Engineer: How does a binder grip a site where greasy side chains lie among charged ones? The target is a 2'-5' RNA ligase superfamily protein from Alphaproteobacteria, and the binder is a nanobody.

Target: MIDADPLILTLAFDEPTFARFDGERRRHFPEALNRIPAHATLFHHLPGDRERGVIEAITALARTVPPPEVAVTGLRFTGRGVAYALDSDALARFRARLAQEFAAHLTAQDRQGWRPHVTVQNKVSPDTARALHADLSAGFAPFRFTAPGTLLWRYRGGPWDAVARLPFGENT

Starting binder: QVQLQESGGGLVQPGGSLRLSCAASGDVFSIYTMGWYRQSPGKQRELVATISYNGRTRHVYSVKGRFTISRENAKNAWYLQMNSLKPEDTGVYYCHAISVFLYESWGQGTQVTVSS

Structure prediction before any mutation:
Amino acid sequence: MIDADPLILTLAFDEPTFARFDGERRRHFPEALNRIPAHATLFHHLPGDRERGVIEAITALARTVPPPEVAVTGLRFTGRGVAYALDSDALARFRARLAQEFAAHLTAQDRQGWRPHVTVQNKVSPDTARALHADLSAGFAPFRFTAPGTLLWRYRGGPWDAVARLPFGENT
Amino acid sequence: QVQLQESGGGLVQPGGSLRLSCAASGDVFSIYTMGWYRQSPGKQRELVATISYNGRTRHVYSVKGRFTISRENAKNAWYLQMNSLKPEDTGVYYCHAISVFLYESWGQGTQVTVSS
């Protein structure tokens, strides 16, 4: 039986960085609507009926890439929420190579320019989001983390099911 | 690495009840989703129920209203209360834990048999 529900690829955080982002998400994202942990998405919709091939392609490329350093550069007001902006040339190159590999299967959302981010608030009023953006921006200092790999999930209409942990290669 | 210990399986008549228990060992980060899977004779292992680190539960349709997953954070344990058991619920039940980083642990499995 082929499970055709779409696959989602996200960046893995190190433990302290996850704790920071997920703690803020639990605090600021409406509790009734907060169904998934803090995440940074590389692809929103990969072909679920090609799961084995998707895993193989990501695994093969990820083995050749040392864990990238990722900068957390600031806050973004998103209209009804707030997100942290991420920046990493190495991660962008990794994502771009996968986008070439998956080109025949990408949705419009995943073909457009990629601006990695971590949402800590969404689905609130714009005034609530502006207030949080101002508050977080006032206290923000840029920081960096090393991403150990990516995580693959299956979308189930709200919750995400775990599929695979896909580490980057070892540091040299 | 979290180690999992299961208990509570057995033989029961149709319409009866069982309570499965799973106890976890190792360091406790409140970042695991806990669950129960089952494998019926001649079928693939399938999800039965989960409870996320945030306390949210999910049950597959075939057990909804009959089975309830719950957990006891102080004991680092979770449970599957199985009511109104049917012969099709027969199988090996596995407890499962997976972290937000997708590190997995499985129990050894416990037999549940529903027959007259």

Analyst: It must cover nonpolar surface while accommodating the charges. Initially, its CDR3 loop lies against target Phe18, Pro37 and a strand surface including Leu151 and Trp153, while CDR2 reaches target Asp22 and Asp161. Numbering is sequential along each chain. All structures and outcomes here are computed, not measured.

Engineer: Do R58E, F101W and L102Y together strengthen binding?

Analyst: No, predicted binding gets much weaker, with no reliable pose. In CDR2, Arg58 forms a salt bridge with target Asp161, which glutamate would repel. The larger rings may also crowd CDR3's contacts, but the effects are inseparable.

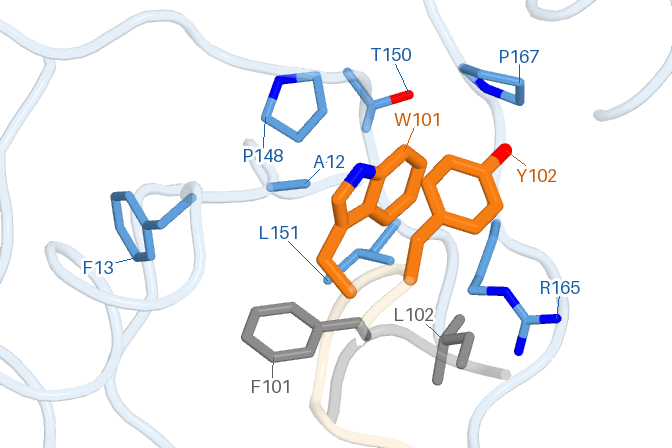
F101W and L102Y near target Phe13, Leu151 and Arg165, with old side chains gray, new ones orange and target residues blue. Here and below, any dashes link polar atoms that lie close in one sampled model; some don't hold up in repeat predictions, and the text doesn't count them.

Engineer: Does Y53K, in CDR2, give the target a stronger partner?

Analyst: Yes, a much stronger predicted partner, and the best design so far. Tyrosine's hydrogen bond to target Asp22 and packing on Pro37 disappear, and lysine finds no lasting contact. Binder Tyr32 now meets target Pro37 and Trp153, so the benefit may be indirect.

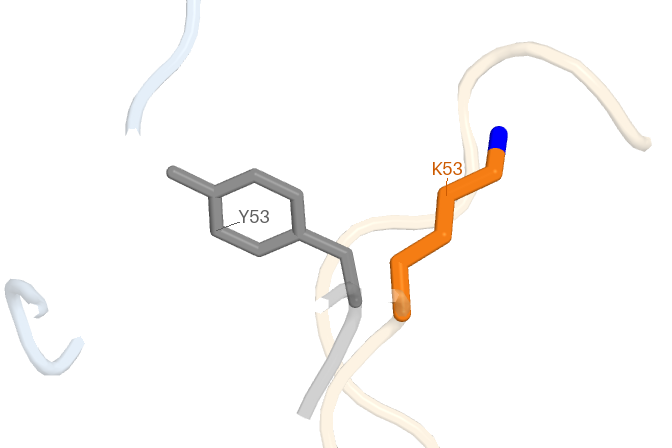
Y53K, with the old binder laid onto the new pose and no target residue close enough to draw.

Engineer: Do R58K, V100L and L102I improve binding?

Analyst: No, they make predicted binding far worse, leaving no dependable pose. Charge and hydrophobicity survive, so reach or shape may matter against target Asp161, Phe18 or Leu151.

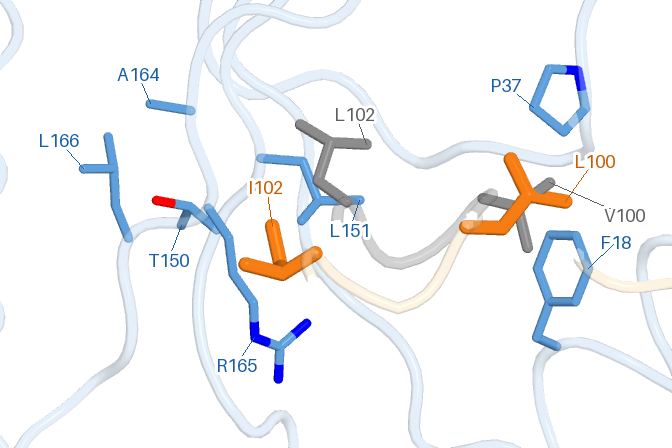
V100L and L102I laid onto the earlier pose, near target Phe18, Pro37 and Leu151.

Engineer: Will I98M and V100A, in CDR3, let the binder engage more strongly?

Analyst: No, far less strongly in the prediction, which yields no trustworthy pose. Binder Ile98 rests on target Ala162, and Val100 on Phe18 and Pro37. Alanine may cover too little, though methionine could also be responsible.

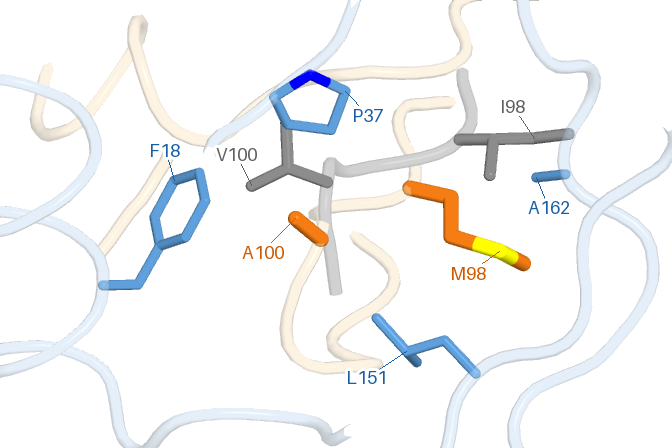
I98M and V100A near target Phe18, Pro37 and Ala162.

Engineer: Characterise the effect of R56Y, V100M and F101L.

Analyst: Favourable: predicted binding improves, and all three stay. Their partners are unchanged: Tyr56 touches target Pro159, Met100 covers Phe18 and Pro37, and Leu101 meets Glu15 and Phe18, keeping a backbone hydrogen bond to Arg165. Binder Asp27 also leaves target Glu15's vicinity. Closer fit or reduced repulsion could explain the gain.

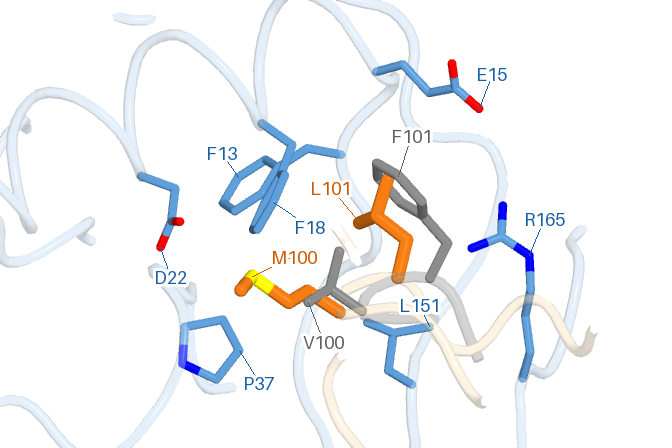
V100M and F101L near target Glu15, Phe18 and Pro37.

Engineer: How do K53Y and I98F alter recognition of the target?

Analyst: Predicted recognition worsens. Tyr53 gains packing on target Arg35, Ile36 and Pro37, and Phe98 spreads across the strands. But the pose shifts: binder Leu101 loses its backbone hydrogen bond, and Leu102 loses target Trp153 and Ala162. The new contacts apparently displace more useful ones.

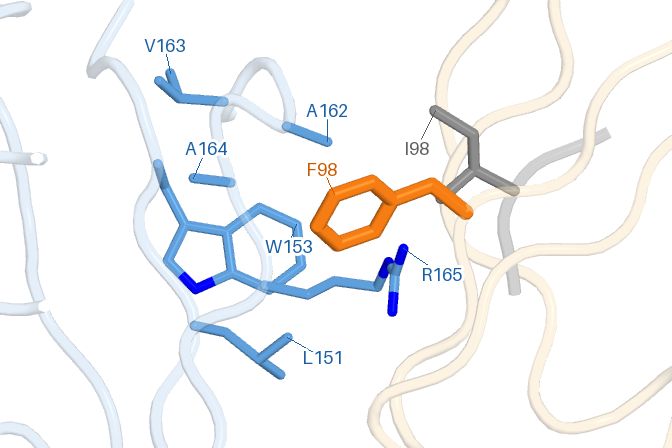
I98F near target Leu151, Trp153 and Ala162.

Engineer: Do S52D, K53Y and I98F strengthen binding?

Analyst: No, predicted binding stays about the same, so none is kept. The same shift and losses appear. Adding Asp52, in CDR2, seems to offset them, although it sits near the like-charged target Asp161. The contacts don't explain that.

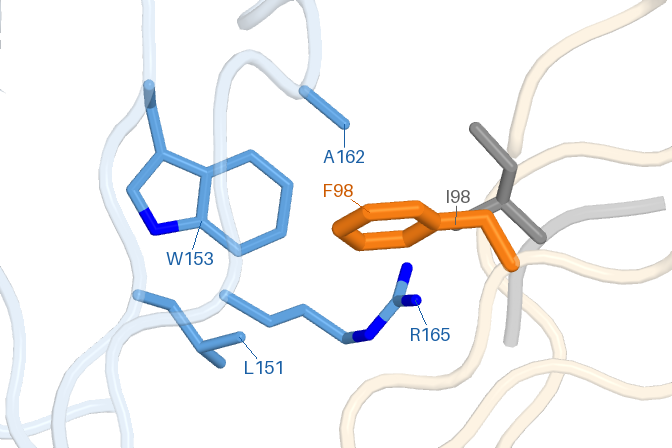
I98F near target Trp153, Ala162 and Arg165.

Engineer: Do K53Y, I98F and S99T make a stronger partner?

Analyst: No, a weaker one is predicted. Neither serine nor threonine at binder position 99 holds a target contact, and the shifted pose again costs Leu101 and Leu102 part of their grip.

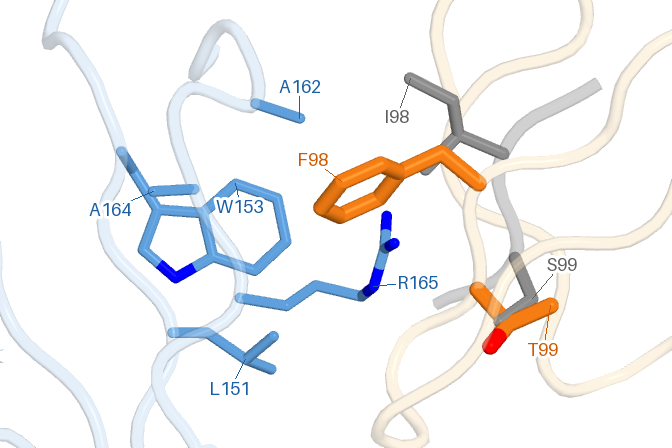
I98F and S99T near target Leu151, Trp153 and Ala164.

Engineer: Do F29S, S52D and S99T improve binding?

Analyst: Yes, in the prediction, and this becomes the best design so far. Binder positions 29, in CDR1, and 99 have no persistent target contact before or after, and 52 still only grazes target Pro159. Binder Tyr32 loses packing on target Trp160. Nothing here explains the gain, though altered loop conformations might.

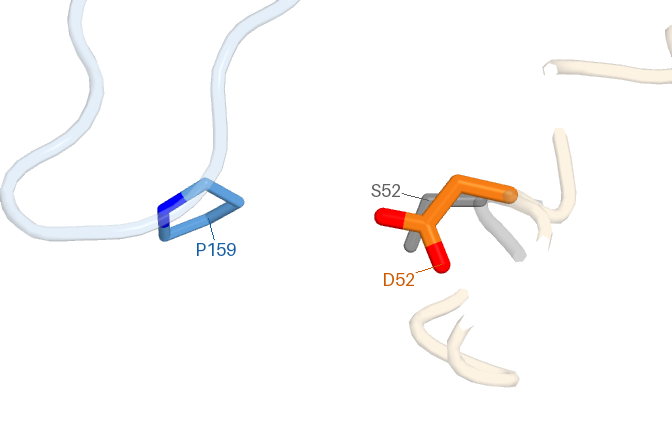
S52D near target Pro159.

Engineer: Will R58K, L102G and Y103V let it engage more strongly?

Analyst: No, predicted engagement is far weaker, and no credible pose emerges. Glycine removes the side chain covering target Leu151, Trp153 and Ala164, while valine cannot reproduce tyrosine's hydrogen bond to Arg165. Lysine's shorter reach may contribute.

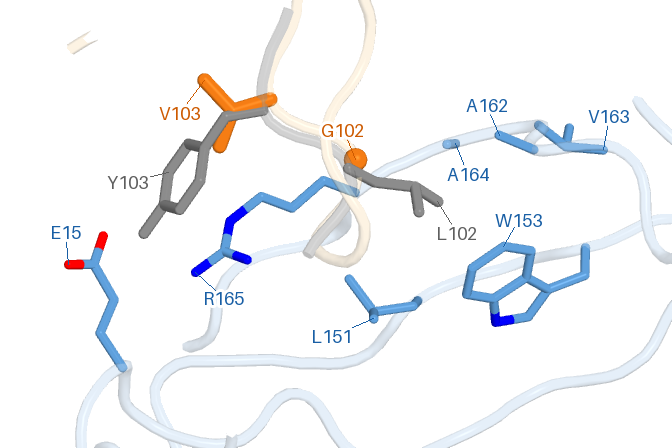
L102G and Y103V laid onto the earlier pose, near target Leu151, Trp153 and Arg165.

Engineer: Characterise the effect of N54E, in CDR2.

Analyst: Neutral: predicted binding is essentially unaltered, so Asn54 stays. Asparagine hydrogen bonds to target Arg35's backbone, whereas glutamate makes a salt bridge with that residue and touches Pro159. It looks like an even trade.

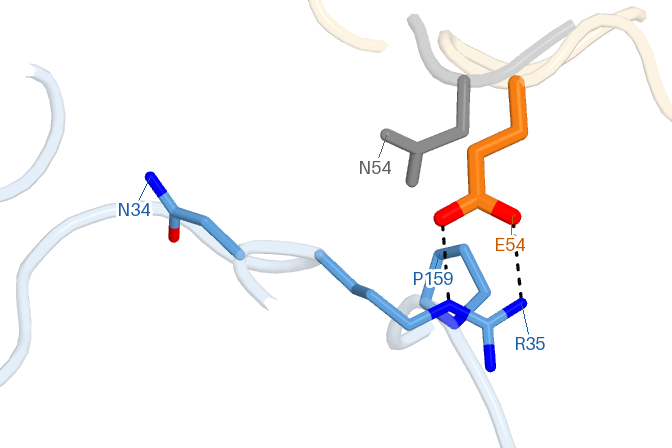
N54E near target Asn34, Arg35 and Pro159.

Engineer: How do N54V, L101I and Y103D alter recognition?

Analyst: Predicted recognition worsens sharply, and the pose becomes uncertain. Valine lacks asparagine's hydrogen bonding group, isoleucine branches beside the backbone that bonds to target Arg165, and aspartate removes the ring lying against it. This round cannot apportion the loss.

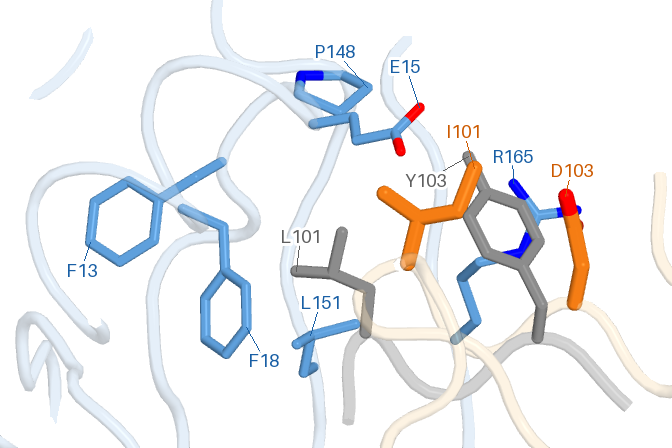
L101I and Y103D near target Glu15, Phe18 and Arg165.

Engineer: Do Y32N and I98F strengthen binding?

Analyst: Yes, predicted binding strengthens, and both are kept. In CDR1, Asn32 only brushes target Pro37 and Trp153, giving up tyrosine's hydrogen bond to Trp160's backbone. Phe98 adds target Val163 to its Ala162 contact, this time without displacing binder Leu102. Shrinking residue 32 may make room, but the earlier Phe98 designs also carried Tyr53, so the cause is unsettled.

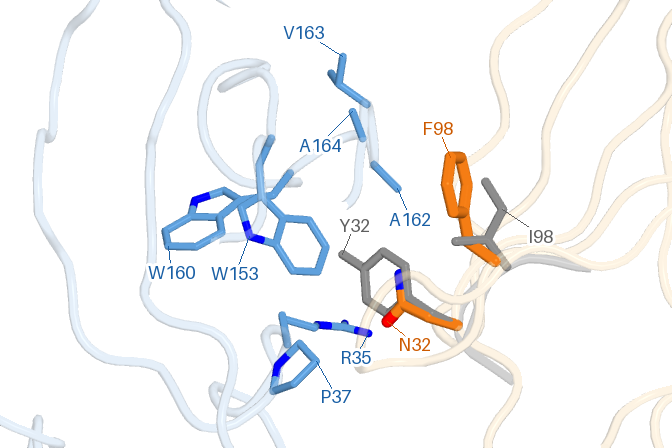
Y32N and I98F near target Pro37, Trp153, Ala162 and Val163.

Engineer: Does L102W give the target a stronger partner?

Analyst: No, a far weaker predicted one, without a convincing pose. Leucine nestles against target Leu151, Trp153, Ala162, Ala164 and Arg165. Tryptophan probably cannot match that shape, and this single edit isolates the position's importance.

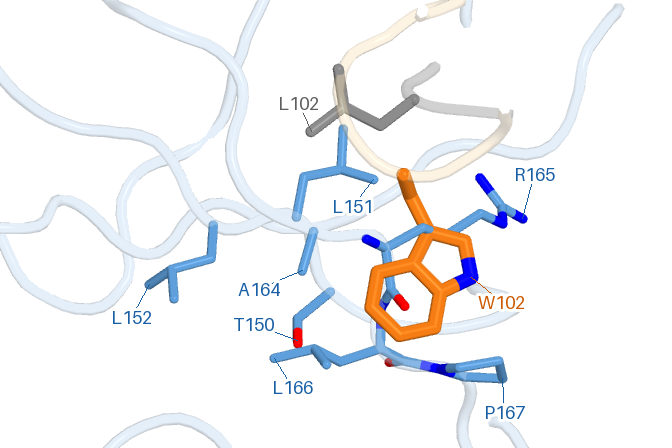
L102W laid onto the earlier pose, near target Leu151, Ala164 and Arg165.

Engineer: Does Y103D alone improve binding?

Analyst: No, it makes predicted binding much worse. Aspartate gains a salt bridge with target Arg165 but approaches the negative Glu15. The bridge seemingly cannot repay that repulsion and the loss of tyrosine's ring.

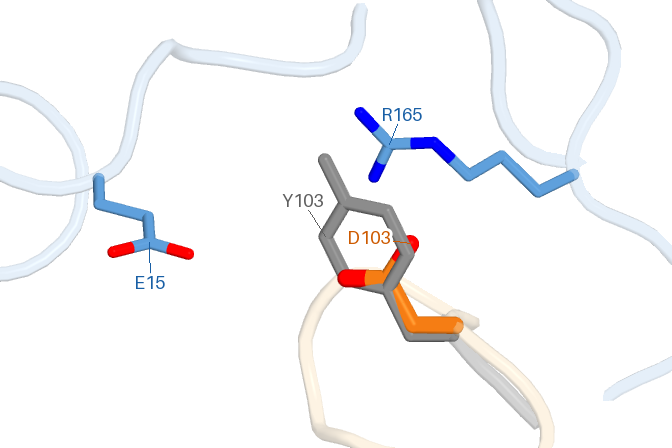
Y103D near target Glu15 and Arg165.

Engineer: Will R58W and L101W let the binder engage more strongly?

Analyst: No, much less strongly by prediction, with no settled pose. Tryptophan at 58 forfeits the salt bridge to target Asp161, and at 101 it may be too bulky beside Glu15 and Phe18. Either could suffice.

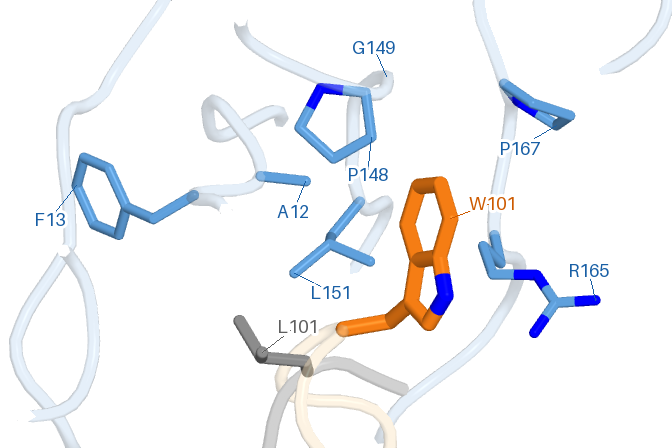
L101W near target Phe13, Leu151 and Arg165.

Engineer: Characterise the effect of Y103R.

Analyst: Unfavourable: predicted binding suffers greatly. Arginine bridges to target Glu15 but faces the positive Arg165. Each charge tried here attracts one neighbour and repels the other, which suggests why neutral tyrosine suits the spot.

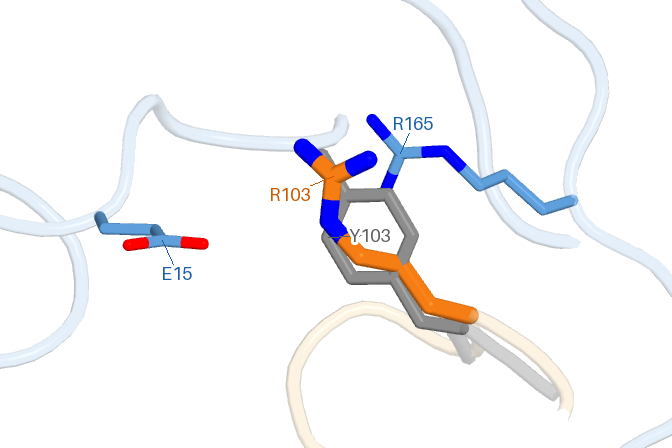
Y103R near target Glu15 and Arg165.

Engineer: Which design is best overall?

Analyst: The one carrying F29S, Y32N, S52D, Y53K, R56Y, I98F, S99T, V100M and F101L. Its modelled interface is confident, and its predicted binding is far better than the starting binder's.

Final binder: QVQLQESGGGLVQPGGSLRLSCAASGDVSSINTMGWYRQSPGKQRELVATIDKNGYTRHVYSVKGRFTISRENAKNAWYLQMNSLKPEDTGVYYCHAFTMLLYESWGQGTQVTVSS

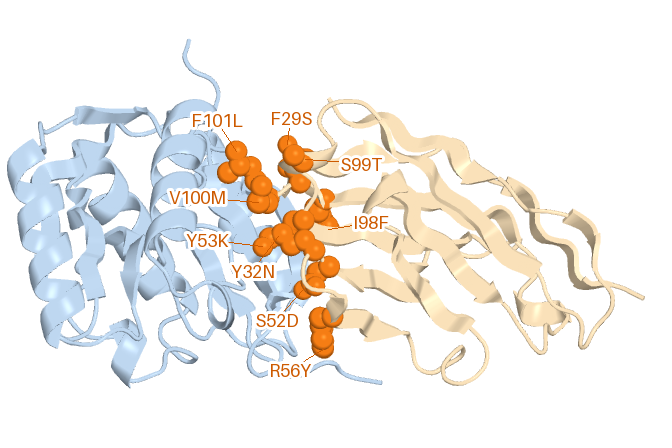
The final complex, with the target pale blue, the binder pale orange and side chains that differ from the start as orange spheres.

Engineer: What does this target want from a binder?

Analyst: The predictions favour a closely fitted, nonpolar CDR3. Leu102 on the target's strands and Tyr103 against target Arg165 have the clearest support. Beside them, Met100 and Leu101 cover target Phe18, and Phe98 covers Ala162 and Val163, though these arrived with other edits.

In CDR2, the predictions favour Arg58 opposite target Asp161, although it was never changed alone. Binder position 54 accepts asparagine or glutamate against target Arg35, and Tyr56 rests on target Pro159. Lysine, which ends up against target Pro37, is preferred to tyrosine at 53.

They disfavour tryptophan at 102 and probably 101, either charge at 103, and added packing that pulls Leu101 and Leu102 away from their partners.